# Shaping a minibinder for the Obg domain

The starting design is a helical, 91-residue minibinder that rests its first two helices against the Obg domain of GTPase Obg from Amoebophilus asiaticus.

Target sequence: FDFIDEVKKYVQAGHGGPGVVHFRREKFVPKGGPDGGDGGKGGDIILKGNKQLSTLLHLKYRKHIVAEDGKSGEGGCRTGADGTSIILEVPLGTVAKDIDSGNILVDITEDGQQTILLHGGRGGQGNVHFKTPTQQAPRHAQPGESGEEGWIKLELKLL

Starting binder: SGYTAAMLEYMGRRMLSAVLRYIGDYMSDEEIEELRRTGKEIARRARAGELTLEDLRKIMLEVAKKYKKYFKDEEEFQQGLKDFEKIIREQ

This is the structural model for those sequences.
């Protein structure tokens, strides 16, 4: 029976959602002030230690792991929803490495330990945040920040 | 047009993430890298002002068609295409 002590995955945390450009609509007012809301945060990728796991076999056939992006902001200063994070359960002694650099990103040593492997991106600010005395109707908003991503090796340290 | 470079990049990234959520478990490592390269090129073109919304639609339709074999059935494939349009509408 197969004992799997390393797997390679493409892993992608969620992007932050953009802020929006939006203006209030009021009856008989030609041009309302800005009310574009912020984007939501992208979901994180989290490793969780599980002492009942002894192998990475449950991850052998999953090629990629993608957390949810945060949603765009909305009018009425409404913030977009945050993206849902993903929790990957792994055996104790699991190390996550960035394949390109070889750097260790996460080392799971305890049952129930939760550590962020890749961070979701921050949401962008809506146009309401860019109103100034000299710019009462800003026509721009911030983009969402990219979530972290890359090829990750999960490896069991055996003693 | 009415879309900023940042919005076009965001939409492209969401569409590619949607593809991966539907079918990424069936794609080879090389196919996933090819999709990542497509995402980087979309971002580059958007930042350079070389990408229109219609360009993004065409690119994503071609991506979906190229990997159509990995979708469960025609209904799931059509839902994937509808998700692309939903992403555009939300902006």
């Amino acid at each position: 029976f197969d004992f799997i002590d390393e797997v390679k995955k493409y892993v992608q945390a969620g992007h932050g959602g953009p802020g929006v450009v939006h203006f209030r609509r009021e009856k008989f007012v030609p041009k309302g002030g800005p009310d574009g809301g912020d984007g939501g945060k992208g979901g994180d990728i989290i490793l969780k230690g599980n002492k009942q796991l002894s192998t990475l076999l449950h991850l052998k056939y999953r090629k990629h792991i993608v957390a949810e992006d945060g949603k765009s902001g909305e009018g009425g200063c409404r913030t977009g929803a945050d993206g849902t994070s993903i929790i990957l359960e792994v055996p104790l002694g699991t190390v996550a490495k960035d394949i390109d650099s070889g750097n260790i990103l996460v080392d799971i040593t305890e049952d129930g330990q939760q550590t962020i492997l890749l961070h979701g991106g921050r949401g962008g600010q809506g146009n309401v945040h860019f109103k100034t005395p000299t710019q009462q109707a800003p026509r721009h908003a911030q983009p969402g920040e990219s979530g972290e991503e890359g090829w990750i090796k999960l490896e069991l340290k055996l003693l | 047009s009415g879309y900023t470079a940042a919005m076009l990049e965001y939409m492209g990234r969401r569409m590619l993430s949607a593809v991966l959520r539907y079918i990424g478990d069936y794609m080879s490592d090389e196919e996933i890298e090819e999709l990542r390269r497509t995402g980087k090129e979309i971002a580059r073109r958007a930042r350079a002002g070389e990408l229109t919304l219609e360009d993004l639609r065409k690119i994503m339709l071609e991506v979906a068609k190229k990997y159509k074999k990995y979708f469960k059935d025609e209904e799931e494939f059509q839902q994937g295409l509808k998700d692309f349009e939903k992403i555009i509408r939300e902006q």

Helix 1 runs past target Gln12, His15, Pro18, His64 and Asp69, while helix 2 covers target strand residues Lys8, Tyr10 and Trp151. All structures and binding effects here are computed, not measured. Each design makes substitutions in the parent sequence, the best binder so far, and is compared with it.

## Design 1

Binder Met7 lies against target Pro18, and binder Arg14 against target Asp69, near Lys71. Would changing methionine 7 to glutamine and arginine 14 to glutamate weaken binding?

Prediction: Yes, it would bind less well. No reliable pose emerges. Glutamate may repel Asp69, but either substitution could be responsible.

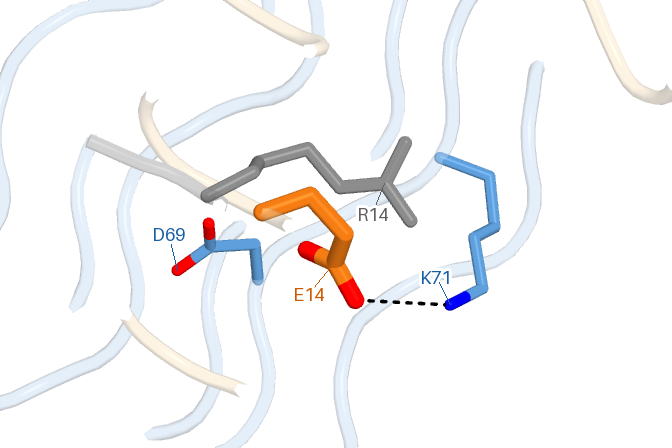
Arginine 14 to glutamate near target Asp69 and Lys71, with the old side chain gray, the new orange and target residues blue. Dashes in these pictures mark polar contacts in a single prediction; the discussion ignores those that don't recur across predictions.

## Design 2

In helix 1, binder Tyr10 contacts target Gly17 and Pro18 and hydrogen-bonds to the Gly70 and Ser72 backbones. What outcome is expected from tyrosine 10 to alanine?

Prediction: Likely improved binding, making this the parent sequence. Alanine meets target Pro143, and binder Ser17 and Arg21 gain bonds to target His15 and Asp69, respectively. Removing the ring may let the helix settle better.

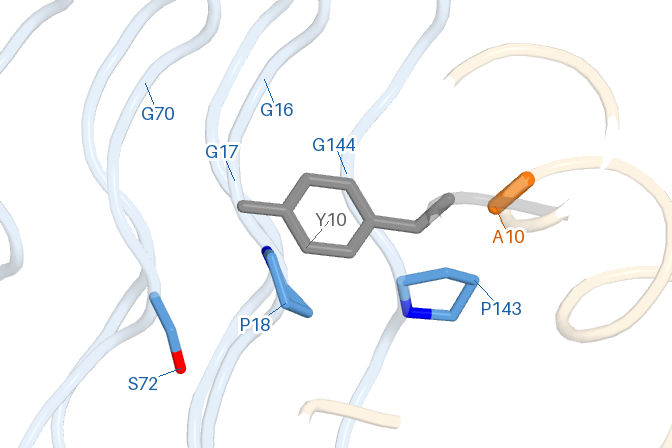
Tyrosine 10 to alanine among target Pro18, Gly70, Ser72 and Pro143.

## Design 3

Binder Asp25 hydrogen-bonds through its backbone to target His64, and binder Asp29 rests on target Trp151. Would aspartate 25 to leucine with aspartate 29 to glutamate make a stronger or weaker candidate?

Prediction: Far weaker, it seems. The binder cannot be placed with confidence, so contacts offer no explanation.

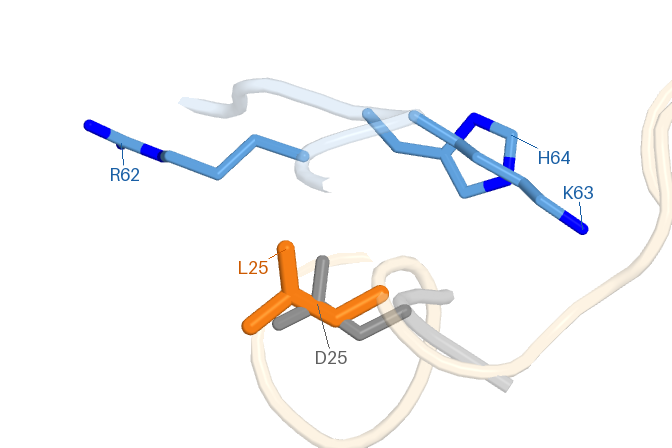
Aspartate 25 to leucine beside target Arg62, Lys63 and His64.

## Design 4

Binder Leu20, in helix 1, contacts target Tyr10 and His64, while the binder's terminal Gln91 grazes target Pro18 and Pro143. What do leucine 20 to serine and glutamine 91 to tyrosine do to binding?

Prediction: They enhance it, and both carry forward. Serine makes little contact, but tyrosine covers both prolines and hydrogen-bonds to the Pro143 backbone. Helix 2 also gains contacts. Aromatic rings pack well on proline, which may help, though neither substitution is tested alone.

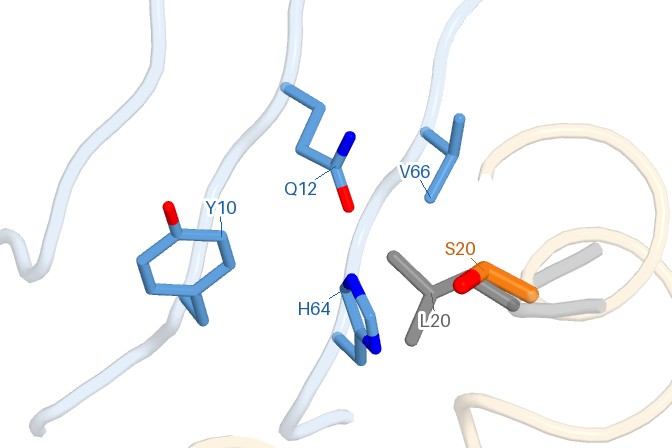
Leucine 20 to serine near target Tyr10, Gln12, His64 and Val66.

## Design 5

Binder Arg14 and Arg21 both form salt bridges from helix 1 to target Asp69. Is arginine 14 to lysine with arginine 21 to aspartate an upgrade?

Prediction: No, it is a large downgrade. The binder shifts, its lysine sits near the likewise positive target Lys71, and its aspartate finds no lasting partner. Losing both original bridges probably hurts, despite a new one from binder Arg13.

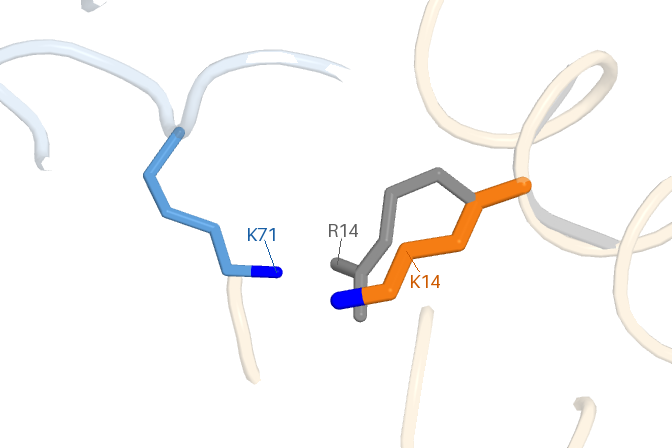
Arginine 14 to lysine near target Lys71, with the old binder overlaid on the new pose.

## Design 6

Binder Asp25, in helix 1, only skims target Tyr61, Arg62, Lys63 and His64. How does aspartate 25 to phenylalanine affect the thermodynamic favorability of binding?

Prediction: It falls sharply. The ring contacts target Lys60, and binder Arg21 loses its bridge to target Asp69. A small acid may suit this basic stretch better than a bulky hydrophobic group.

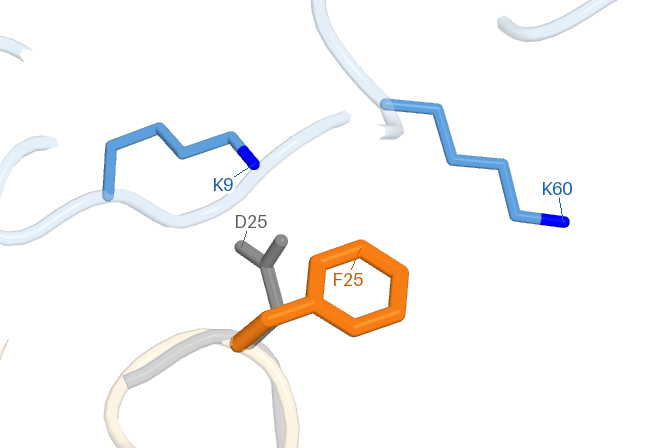
Aspartate 25 to phenylalanine near target Lys9 and Lys60, with the old binder overlaid on the new pose.

## Design 7

Binder Met7, early in helix 1, brushes target Ala141 and Pro143. Would the methionine 7 to isoleucine variant bind less well?

Prediction: No, about as well, and the parent sequence stays. Isoleucine only grazes Pro143, suggesting that neither side chain contributes much.

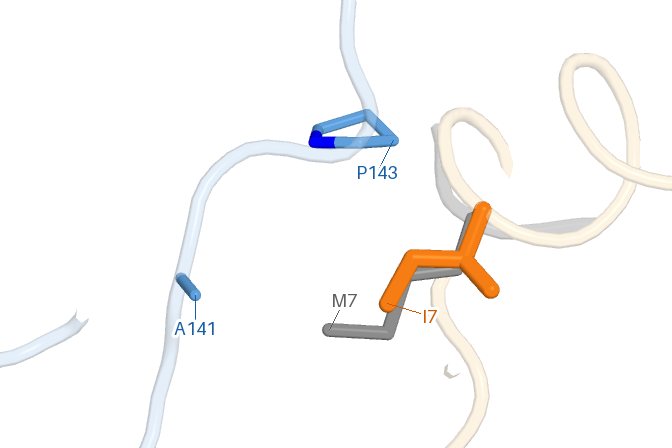
Methionine 7 to isoleucine beside target Ala141 and Pro143.

## Design 8

Binder Tyr91 covers target Pro18 and Pro143 and bonds to the latter's backbone. What outcome is expected from tyrosine 91 to leucine?

Prediction: Binding is likely much impaired. Leucine still touches both prolines but lacks the ring and hydroxyl, so hydrophobic contact alone appears insufficient.

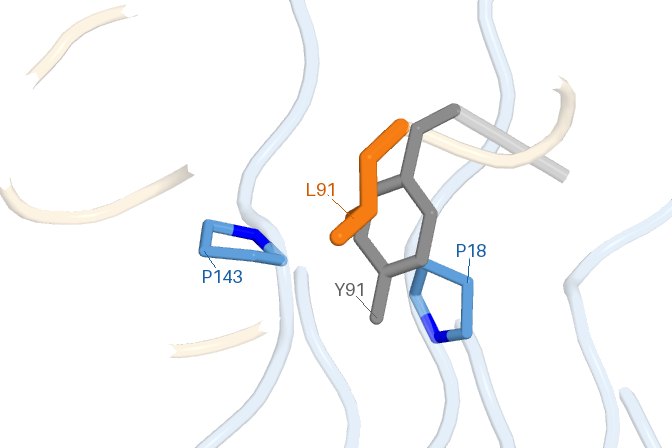
Tyrosine 91 to leucine beside target Pro18 and Pro143.

## Design 9

Binder Arg14 lies against target His15 and pairs with Asp69. Would arginine 14 to serine make a stronger or weaker candidate?

Prediction: Weaker, it seems. Serine scarcely reaches either partner, and binder Ser17 and Tyr91 lose hydrogen bonds. Arginine's length and charge probably both matter.

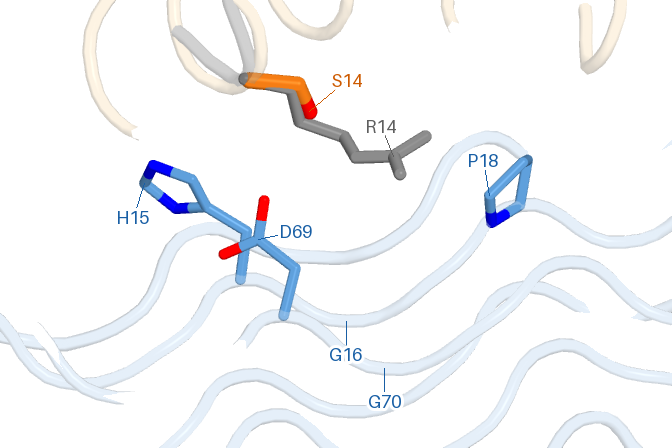
Arginine 14 to serine near target His15 and Asp69.

## Design 10

Binder Tyr91 holds the chain's end against target Pro18 and Pro143. What does tyrosine 91 to isoleucine do to binding?

Prediction: It impairs binding severely. Isoleucine leaves the prolines and merely brushes target Ser72, while binder Arg14 loses its salt bridge. Tyrosine may therefore help position the wider interface.

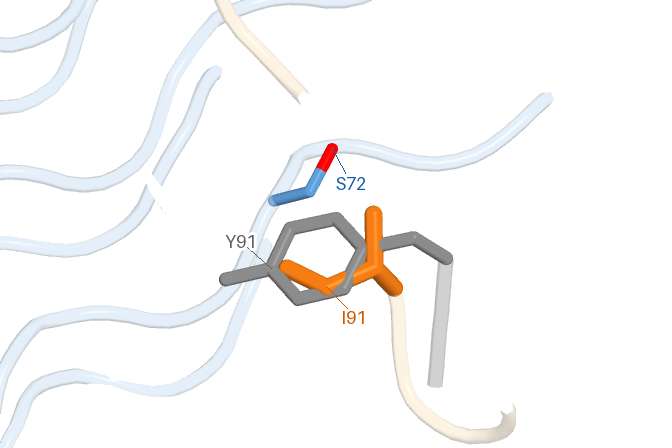
Tyrosine 91 to isoleucine near target Ser72, with the old binder overlaid on the new pose.

## Design 11

Binder Arg14 engages target His15 and Asp69, while Ile32 in helix 2 contacts target Tyr10, Lys63, His64 and Trp151. Is arginine 14 to tyrosine with isoleucine 32 to methionine an upgrade?

Prediction: No, it is a downgrade. Tyrosine contacts target His15 and Pro18 but cannot form a salt bridge, and methionine misses Lys63 and Trp151. Either loss could matter.

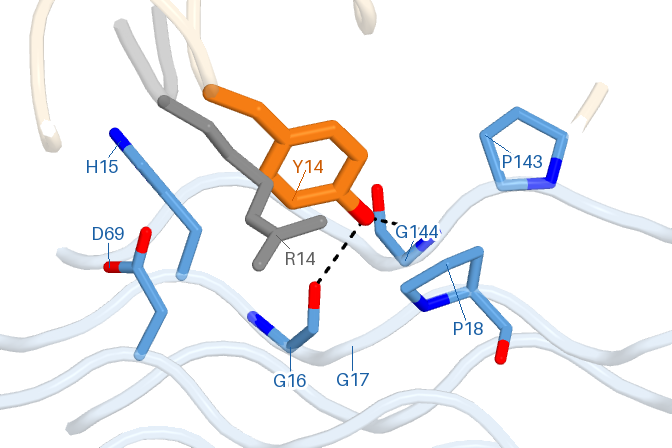
Arginine 14 to tyrosine among target His15, Pro18 and Asp69.

## Design 12

In the parent sequence, Arg14 still meets target His15 and Asp69. How does arginine 14 to tyrosine alone affect the favorability of binding?

Prediction: It goes down. The ring contacts target His15 and Pro18, and its hydroxyl bonds to the Gly16 and Gly144 backbones. These gains apparently cannot offset losing the salt bridge and hydrogen bonds from binder Arg21 and Tyr91.

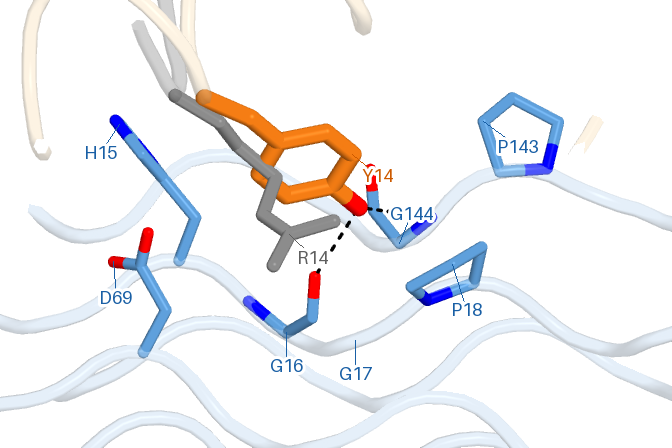
Arginine 14 to tyrosine near target Gly16, Asp69 and Gly144.

## Design 13

Binder Ala10 lightly touches target Pro143, and Arg36 in helix 2 leans on and hydrogen-bonds to target Tyr10. Would alanine 10 to lysine with arginine 36 to leucine weaken binding?

Prediction: Yes, greatly. Lysine finds no consistent partner, and leucine only skims target Trp151. Losing the hold on target Tyr10 is a plausible cause, but the two effects cannot be separated.

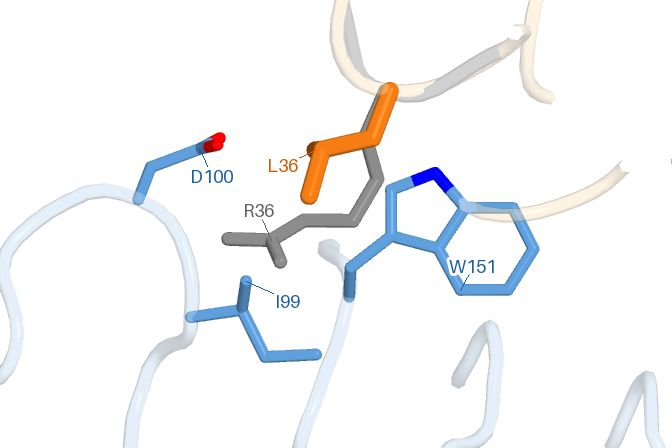
Arginine 36 to leucine near target Ile99, Asp100 and Trp151, with the old binder overlaid on the new pose.

## Design 14

Binder Arg13, in helix 1, rests against target His15 and Ser146. What outcome is expected from arginine 13 to alanine?

Prediction: Likely improved binding, and this becomes the parent sequence. Alanine keeps the His15 contact and adds a hydrogen bond to it through its own backbone. A small side chain may let the helix fit more snugly.

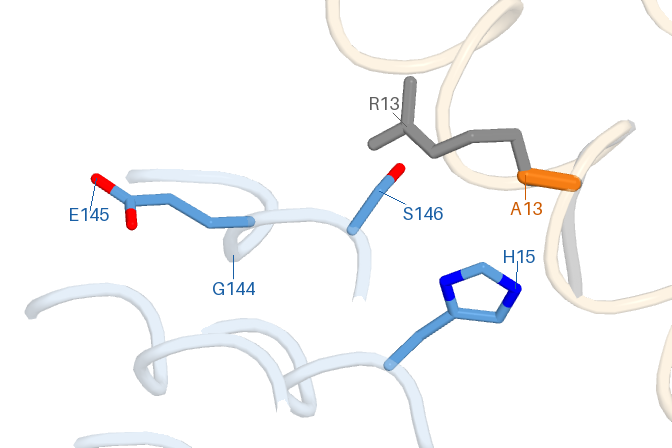
Arginine 13 to alanine beside target His15 and Ser146.

## Design 15

Binder Ser20 makes only glancing contact with target Gln12, His64 and Val66. Would serine 20 to aspartate make a stronger or weaker candidate?

Prediction: Weaker, it seems. Aspartate bonds to His64 and touches Val66, and other hydrogen bonds appear, though binder Ala13 loses its packing against target His15. The contacts do not clearly explain the result; partly burying a charge may be costly.

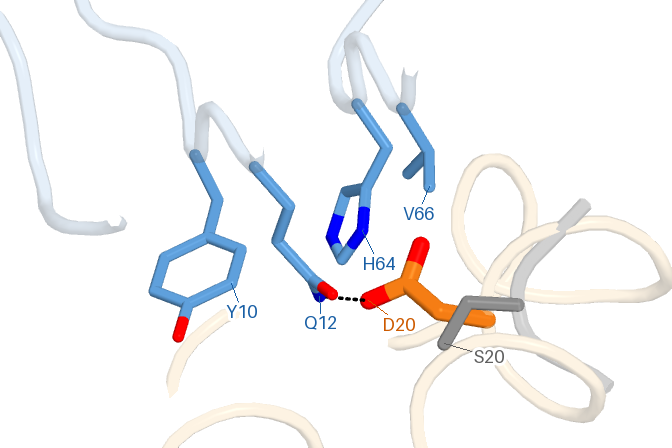
Serine 20 to aspartate near target Gln12, His64 and Val66.

## Design 16

Binder Gly24, in helix 1, grazes target Lys63 and His64, while binder Ile32 nestles among target Tyr10, His64 and Trp151. What do glycine 24 to histidine and isoleucine 32 to glutamine do to binding?

Prediction: They impair it severely. No dependable pose is found. Histidine might crowd the target loop, or polar glutamine might suit the aromatic patch poorly.

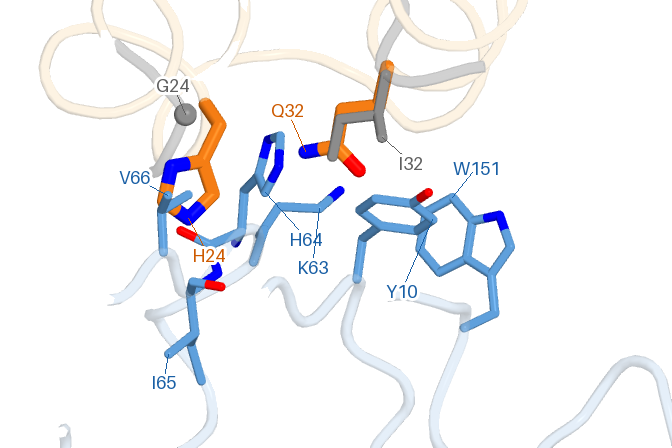
Glycine 24 to histidine and isoleucine 32 to glutamine near target Tyr10, His64 and Trp151, with the variant overlaid on the earlier pose.

## What this target wants

Design 14 is the best overall, with a confidently modeled interface and far better predicted binding than the start. It carries tyrosine 10 to alanine, arginine 13 to alanine, leucine 20 to serine and glutamine 91 to tyrosine.

Final binder: SGYTAAMLEAMGARMLSAVSRYIGDYMSDEEIEELRRTGKEIARRARAGELTLEDLRKIMLEVAKKYKKYFKDEEEFQQGLKDFEKIIREY

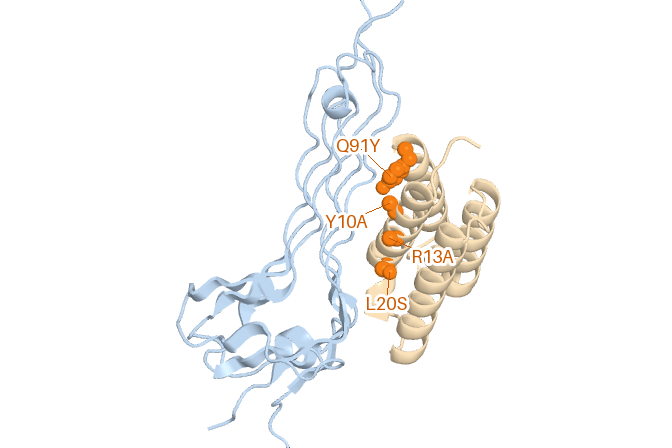
The final complex, with the target pale blue, the binder pale orange and side chains that differ from the start as orange spheres.

Along helix 1, the predictions favor arginines at 14 and 21 to reach target Asp69, with Ser17 bonding to target Gln12 and His15. They prefer alanine to the original large residues at binder positions 10 and 13, and serine to aspartate at 20. At position 91 they favor tyrosine, which offers target Pro18 and Pro143 both a ring and a hydroxyl.

On helix 2, the favored design keeps hydrophobic Ile32 against target Tyr10, His64 and Trp151. Binder Asp29, Glu33 and Arg36 bond to target Lys8, Trp151 and Asp100, respectively, although no design isolates these positions.

The predictions discourage giving up the Asp69 salt bridges, placing bulky hydrophobic residues at binder position 25, or using aliphatic ones at 91. Extra contacts alone do not ensure better predicted binding.